User: My target is the tRNA-binding domain of the Prochlorococcus marinus phenylalanine--tRNA ligase beta subunit: SKNVNGVVLGKVLSVLKHDGSDKLSICQVDIGTSKNLQIICGARNIKPNVYVYVATVGAKLNAVDLTIKRSEIRGVMSEGMICSLQELGLEDSSEGIEIIDEDLALKHELGTPVS

My starting design is a 66-residue minibinder: MRPEDMSPDELRRDIGDNIDDIIDVLREMEAKAGLEISIQTAAFKLAQMGDNPAAMREVIAARQRR

Here is the predicted structure of the unmutated complex.
Amino acid sequence: SKNVNGVVLGKVLSVLKHDGSDKLSICQVDIGTSKNLQIICGARNIKPNVYVYVATVGAKLNAVDLTIKRSEIRGVMSEGMICSLQELGLEDSSEGIEIIDEDLALKHELGTPVS
Amino acid sequence: MRPEDMSPDELRRDIGDNIDDIIDVLREMEAKAGLEISIQTAAFKLAQMGDNPAAMREVIAARQRR
Repeated sequence: SKNVNGVVLGKVLSVLKHDGSDKLSICQVDIGTSKNLQIICGARNIKPNVYVYVATVGAKLNAVDLTIKRSEIRGVMSEGMICSLQELGLEDSSEGIEIIDEDLALKHELGTPVS
Repeated sequence: MRPEDMSPDELRRDIGDNIDDIIDVLREMEAKAGLEISIQTAAFKLAQMGDNPAAMREVIAARQRR
């Protein structure tokens, strides 16, 4: 099945360029817990202060055959993935991460599971 | 150096040193197999490839042929 288990609502707090890559950014993401997550992102539409779908460690993204693990990418740890609709299995292709409408996002608490 | 002559540590280093190019290579390989993946998905798959020398050799060899 198209599994979205382990995917939650999050807010991107900051976006910094990854020193070792022209393609990757280092994001700090709030998912409603005591510590923010550091997440590597490659989407061109990533920007701070947007609401997003966050696949946390242990999430299985069957649409792209990936289980999220705590991973190191060129010396920078990543603790999740900011997802596109394709990665969530909701579309066959996507042009970047899904940025959730602010009015819709504000109806839910950060960390709320997506279903 | 040929990927078949590299140790696992050398393979991981080569992928890291050439991460942008190898992301492109993996996305091309997956697209040929019918799956379009994002840059971040490719990066995560590459990071998780570190215990699979055969897979690492394949992407490094593909990059070398470009």

Where does it sit?

Model: Binder helices 1 and 2 meet target R74 and the loop around K23. Helix 3 lies across target L66, I73 and M81, and the loop leading into it reaches target Q86 and E87. All structures here are computed, and each mutation's effect is inferred from the predicted interface rather than measured. Each step starts from the template, meaning the best design so far.

User: Does predicted binding rise after S38Y?

Model: No, it falls. Binder S38, in the loop before helix 3, hydrogen bonds to target E87. Tyrosine instead rests against target Q86 and S94 and bonds to the S94 backbone. Farther away, binder I19 gains contact with target R74, but binder D17 loses its salt bridge to it. The new contacts apparently don't repay the losses.

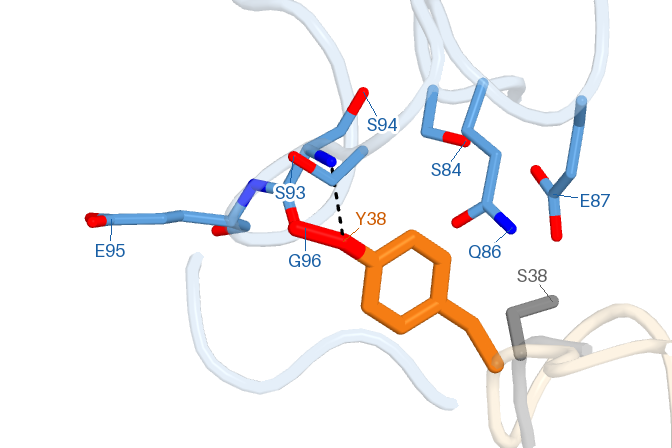
S38Y is shown near target Q86, E87 and S94, with the old side chain gray, the new one orange and target residues blue. Here and below, any dashes link polar atoms that lie close in one sampled model; a bond that most other predictions lack is treated as absent in the text.

User: Should I prioritize I39A/Q40R when choosing binders to make?

Model: No, predicted binding falls sharply. At the start of helix 3, binder I39 touches target K23 and G42, and binder Q40 touches target C41 and M81. The variant cannot be placed reliably on the target, so its contacts are unknown, and neither mutation can be blamed alone.

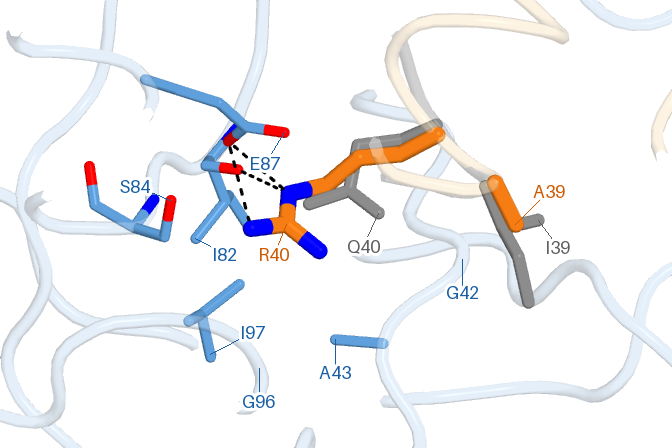
I39A/Q40R is shown with target G42, A43, I82 and E87.

User: Relative to the template, would Q40M raise or lower binding?

Model: It is expected to lower it. Methionine keeps glutamine's contact with target C41 but leaves M81 for G42, A43 and I97, while binder A43 parts from target L24. A hydrophobic side chain finds neighbors here, but the site may prefer a polar tip.

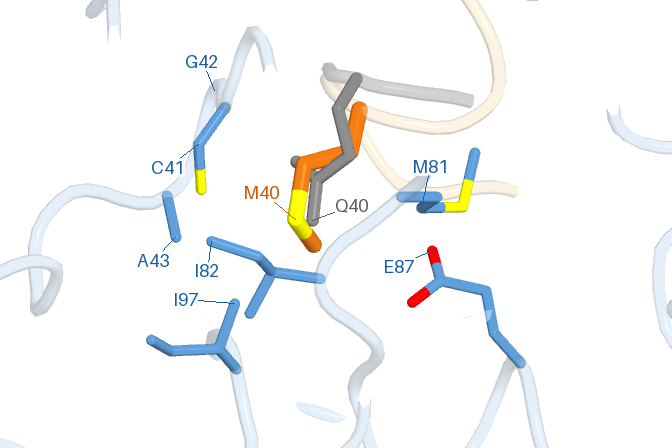
Q40M is shown among target C41, G42, A43, M81 and I97.

User: Does I39L increase binding?

Model: No, it is predicted to fall. Isoleucine sits against target K23 and G42, whereas leucine only grazes them and R44. Binder S38 gains a backbone hydrogen bond to target Q86, but binder A43 loses target L24. Moving the side chain's branch point seems to loosen the fit.

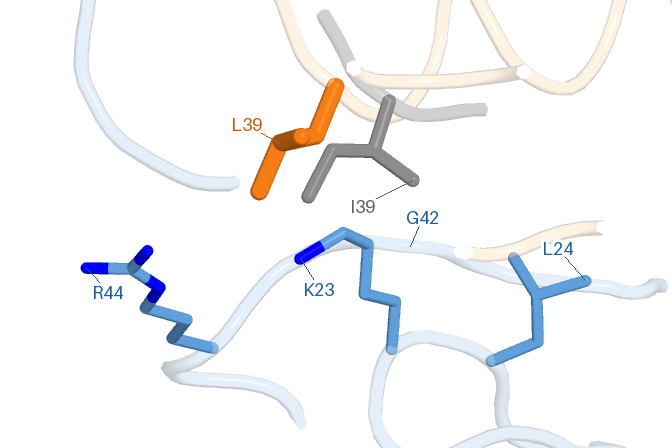
I39L is shown beside target K23, G42 and R44.

User: Is D24Q/T41Y worth prioritizing?

Model: No, computed binding drops steeply. In helix 2, binder D24 forms a salt bridge with target K23. In helix 3, binder T41 touches target V64 and hydrogen bonds to E87. The pair removes a charge and adds a bulky ring, but no dependable bound structure emerges to show which matters.

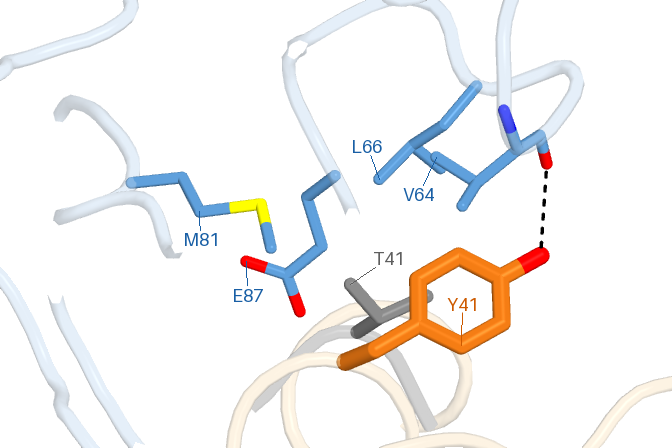
T41Y is shown with target V64, L66, M81 and E87.

User: Would E36P raise or lower binding?

Model: Neither; the prediction is about the same. This binder loop residue hydrogen bonds to target Q86 through its backbone, and proline preserves that bond, which may be why the glutamate side chain is dispensable. The starting design remains the template.

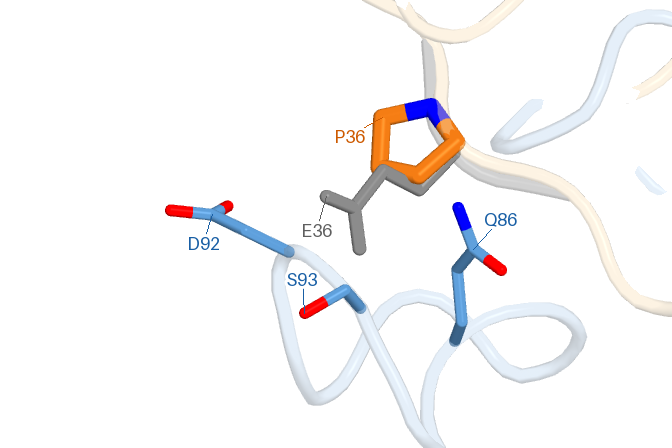
E36P is shown near target Q86, D92 and S93.

User: Does binding rise after T41L/F44T?

Model: Yes, it is predicted to rise, and this becomes the template. Leucine gives up threonine's hydrogen bond to target E87 but lies against both V64 and E87. Binder F44 spans target L66, S78, G80 and M81, while the smaller T44 keeps only M81.

Elsewhere, binder I19 gains target G20, S21 and L24, as binder L35, I39 and A43 lose some packing. The binder may be settling differently, though neither mutation can take the credit alone.

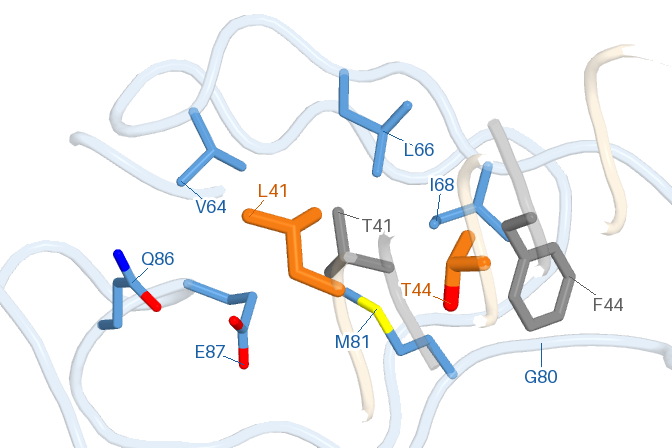
T41L/F44T is shown with target V64, L66, M81 and E87.

User: Should I prioritize I19R/D20Q?

Model: No, expected binding is far weaker. In helix 2, binder I19 nestles among target G20, S21, L24, I73 and R74, while binder D20 hydrogen bonds to target S21 and the backbone of D22 and K23. Arginine might suit that partly hydrophobic site poorly, but the variant has no trustworthy placement, and the two effects cannot be separated.

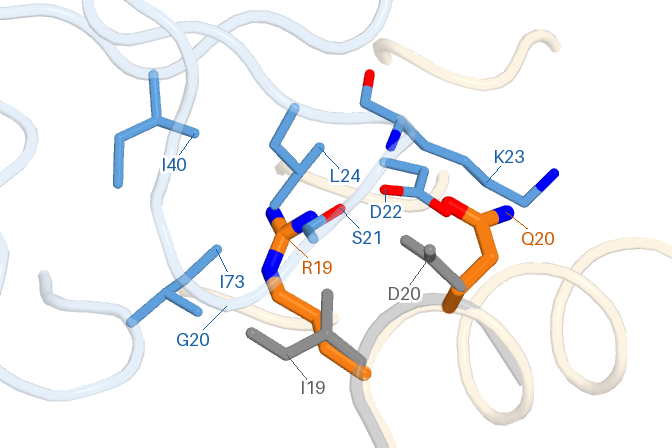
I19R/D20Q is laid onto the earlier design's pose, beside target S21, D22, K23, L24 and I73.

User: Which way would Q48N move binding?

Model: Down, the prediction suggests. Binder Q48, late in helix 3, hydrogen bonds to the backbone of target T67 and K69. Asparagine keeps the T67 bond and the other K69 contacts, but no longer bonds to the K69 backbone, perhaps because it is shorter. Binder S38 also loses its bond to target E87, though binder I39 and T44 gain some packing.

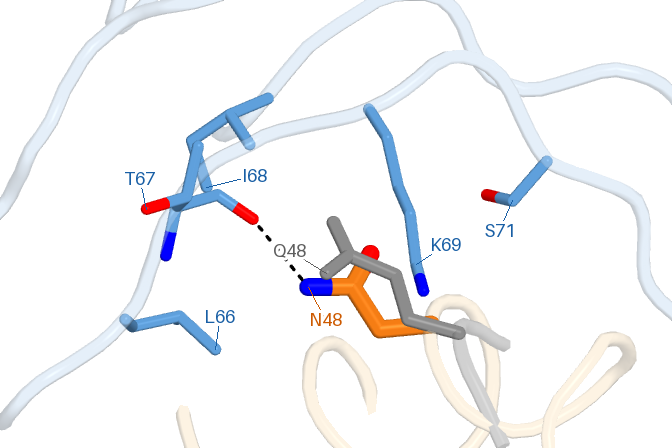
Q48N is shown alongside target T67, I68 and K69.

User: Does L46W/Q48Y raise binding?

Model: No, predicted binding falls a long way. Binder L46 leans on target I73, and binder Q48 supplies those backbone bonds. Large aromatic rings may be hard to accommodate on this stretch of helix 3, but the modelled complex is too uncertain to show their contacts.

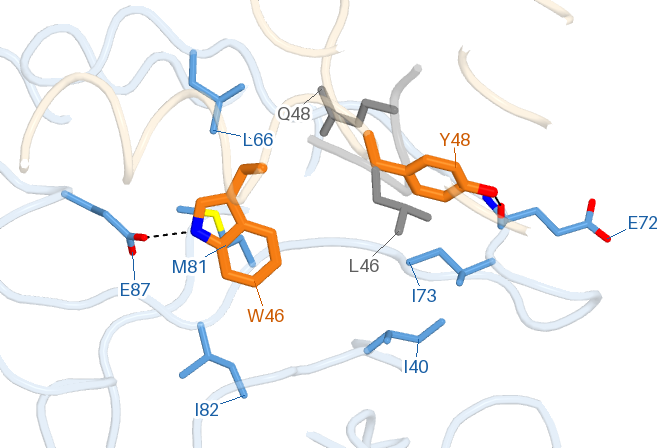
L46W/Q48Y is shown with target L66, E72, I73 and M81.

User: Should I give I39D priority?

Model: Yes, predicted binding rises, and I39D joins the template. Binder I39 by now touches only target G42, whereas aspartate lies against target K23 and forms a salt bridge with it. A polar residue plausibly suits this positively charged patch better. Binder Q40 and Q48 also gain contact with target A43 and I68 respectively, although binder S38 loses its bonds to target Q86 and E87.

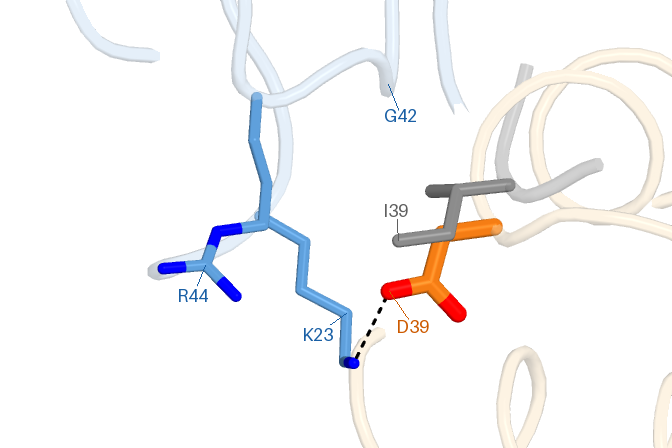
I39D is shown beside target K23, G42 and R44.

User: Relative to that template, would D39Q raise or lower binding?

Model: Neither is expected, so D39 stays. Glutamine loses the salt bridge but still touches target K23, and it hydrogen bonds to target R44 and the G42 backbone. Binder Q40 meanwhile trades target M81 and I82 for G96. Hydrogen bonding seems able to stand in for charge at position 39.

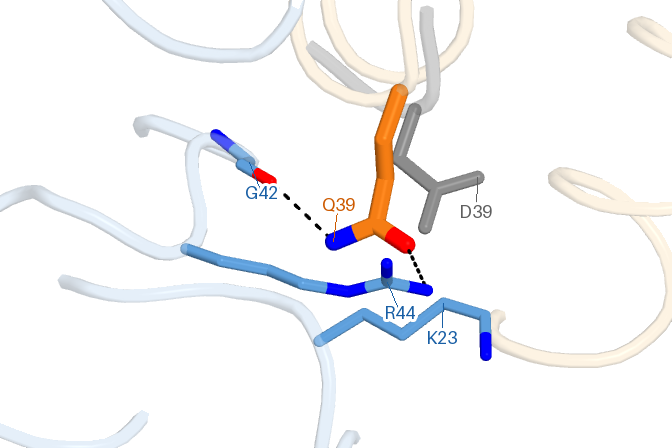
D39Q is shown with target K23, G42 and R44.

User: Does binding go up with I19V?

Model: No, it stays about flat in the prediction. The smaller valine keeps target S21 and L24 but lets go of G20, I73 and R74, suggesting that isoleucine's extra reach adds little. The template keeps I19.

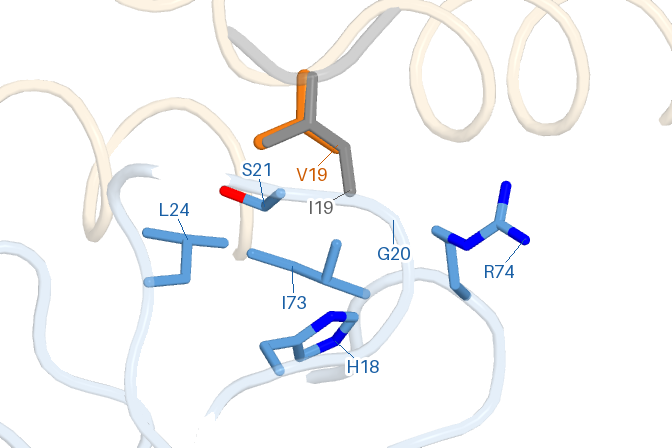
I19V is shown among target G20, S21, L24, I73 and R74.

User: Should A47N/Q48N be high on my list?

Model: No, modelled binding is much weaker. Binder A47 rests on target I73; asparagine instead meets target I40 and S78 and makes a backbone bond to S71. Binder N48 retains the hydrogen bonds to target T67 and K69 but loses I68, and binder E36 and Q40 lose target Q86 and M81 respectively. Q48N alone is unfavorable on an earlier template, so the drop cannot simply be assigned to A47N.

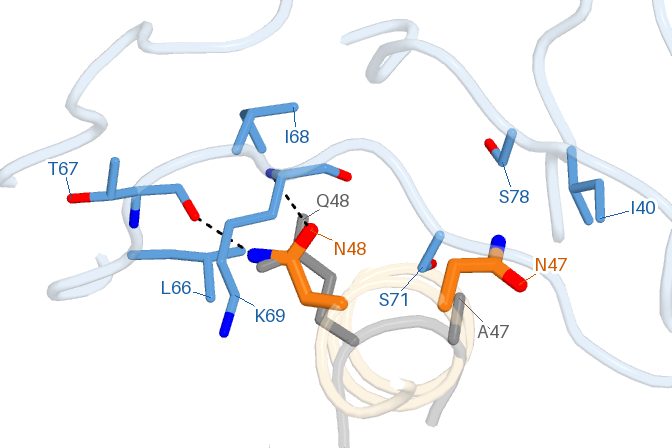
A47N/Q48N is shown with target I40, T67, K69, S71 and S78.

User: Would D24N strengthen or weaken binding?

Model: Neither; computed binding hardly moves. Binder D24 forms a salt bridge with target K23, which the neutral asparagine only brushes. That bridge seems to contribute little, possibly because binder D39 also pairs with the lysine. D24 stays.

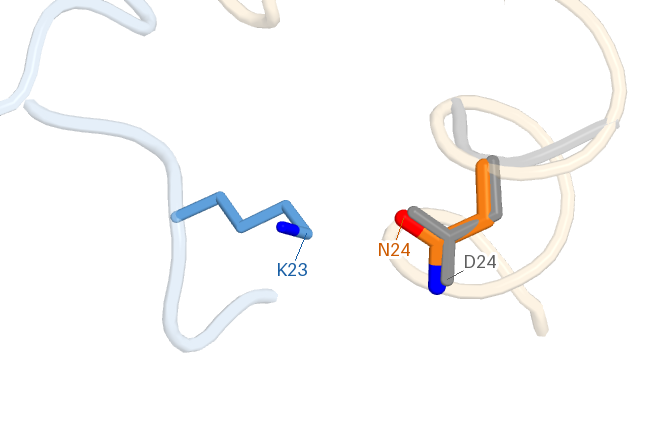
D24N is shown next to target K23.

User: Does binding rise after L41A?

Model: No, it is predicted to hold level, and L41 stays. Leucine touches target V64, M81 and E87, and alanine keeps only E87. Binder S38 regains its bond to target E87, and binder Q40 switches its backbone partner from target I82 to G96. Such adjustments may offset the lost packing.

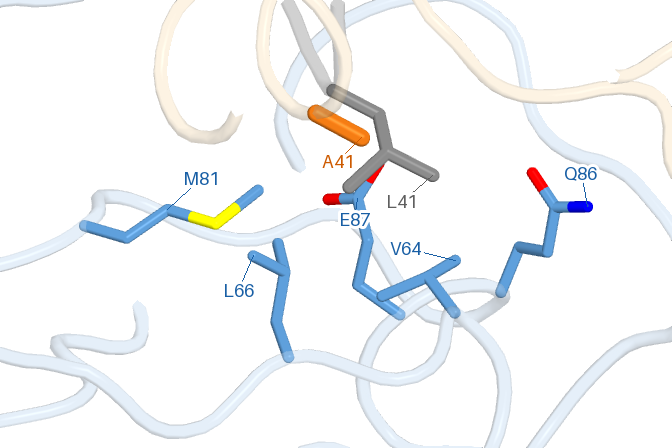
L41A is shown with target V64, M81 and E87.

User: Should I prioritize Q40N?

Model: Yes, expected binding rises, and this becomes the template. Glutamine touches target A43 and M81 and bonds to the I82 backbone. Asparagine loses M81 but keeps the others, adding packing and a hydrogen bond at the backbone of target G42. The shorter amide appears to fit between these loops better. Binder S38 also recovers its bond to target E87, while binder E36 loses its bond to target Q86.

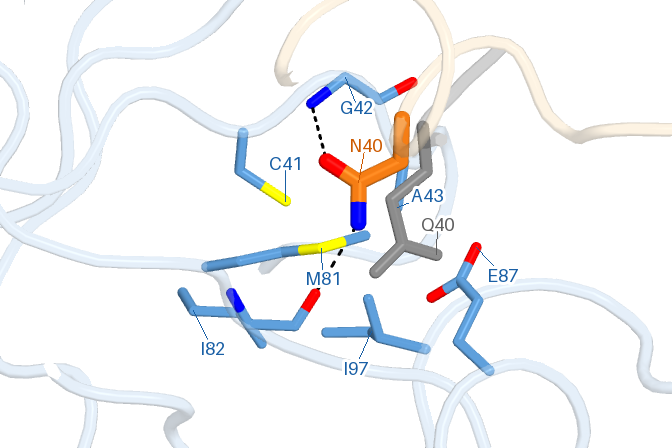
Q40N is shown among target G42, A43, M81 and I82.

User: Would L46I raise or lower binding?

Model: Neither, by the prediction, so L46 stays. Leucine touches target I73, while isoleucine has no consistent partner. Binder L41 and K45 gain target E87 and L66 respectively, as binder I19 loses target L24 and R74. These changes may roughly cancel.

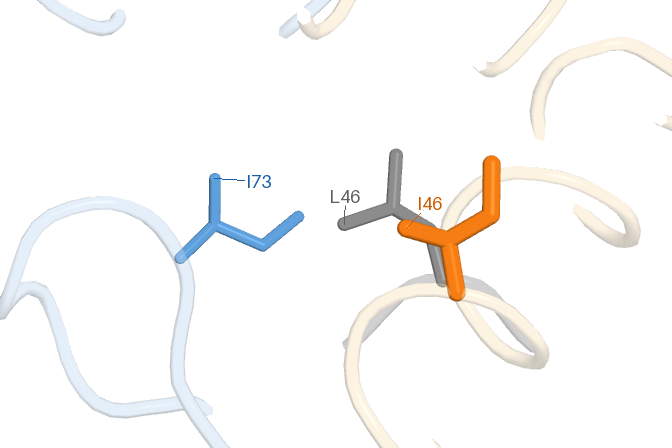
L46I is shown near target I73.

User: Does D20Y increase binding?

Model: No, predicted binding falls. Binder D20 hydrogen bonds to target S21 and the D22 backbone, despite lying near D22's negative charge. Tyrosine bonds to target H18 instead and lies against S21, K23 and L24. Binder G16 and D17 also lose their hydrogen bond and salt bridge to target R74, so the ring may disturb more than it adds.

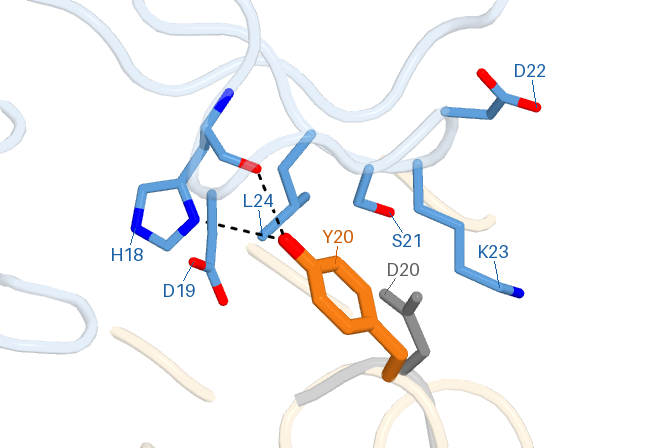
D20Y is shown with target H18, S21, D22, K23 and L24.

User: Which design is best overall?

Model: The I39D/Q40N/T41L/F44T variant, which has a confidently modelled interface and is predicted to bind far better than the start: MRPEDMSPDELRRDIGDNIDDIIDVLREMEAKAGLEISDNLAATKLAQMGDNPAAMREVIAARQRR

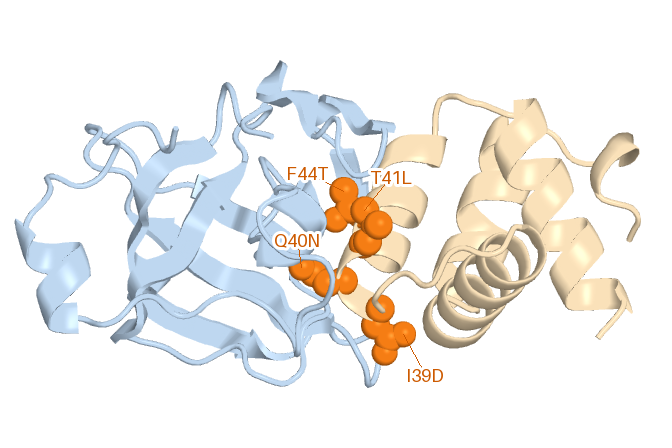
The whole final complex is shown with the target pale blue, the binder pale orange and the I39D/Q40N/T41L/F44T side chains as orange spheres.

User: What does this target want from a binder?

Model: The predictions favor a polar start to helix 3: aspartate or glutamine at binder position 39, beside target K23, and asparagine at 40, bonding to the backbone of target G42 and I82. Over target V64 and M81 they favor binder L41 and T44 as a pair, though alanine serves about as well at 41. Farther along, they favor keeping binder A47 against target I73, and the reach of binder Q48 toward target T67 and K69.

In helices 1 and 2, the favored design pairs binder D17 with target R74, puts isoleucine or valine at 19 against target L24, and keeps binder D20 bonded to the target S21 loop. Binder positions 24, 36 and 46 tolerate the single mutations tried.

The predictions argue against tyrosine at binder 20 or 38, leucine at 39, methionine at 40 and asparagine at 48. The steepest losses come from double mutations that each enlarge a side chain at the interface, though no one residue can be blamed. Overall, they favor compact, well-placed polar groups over added bulk.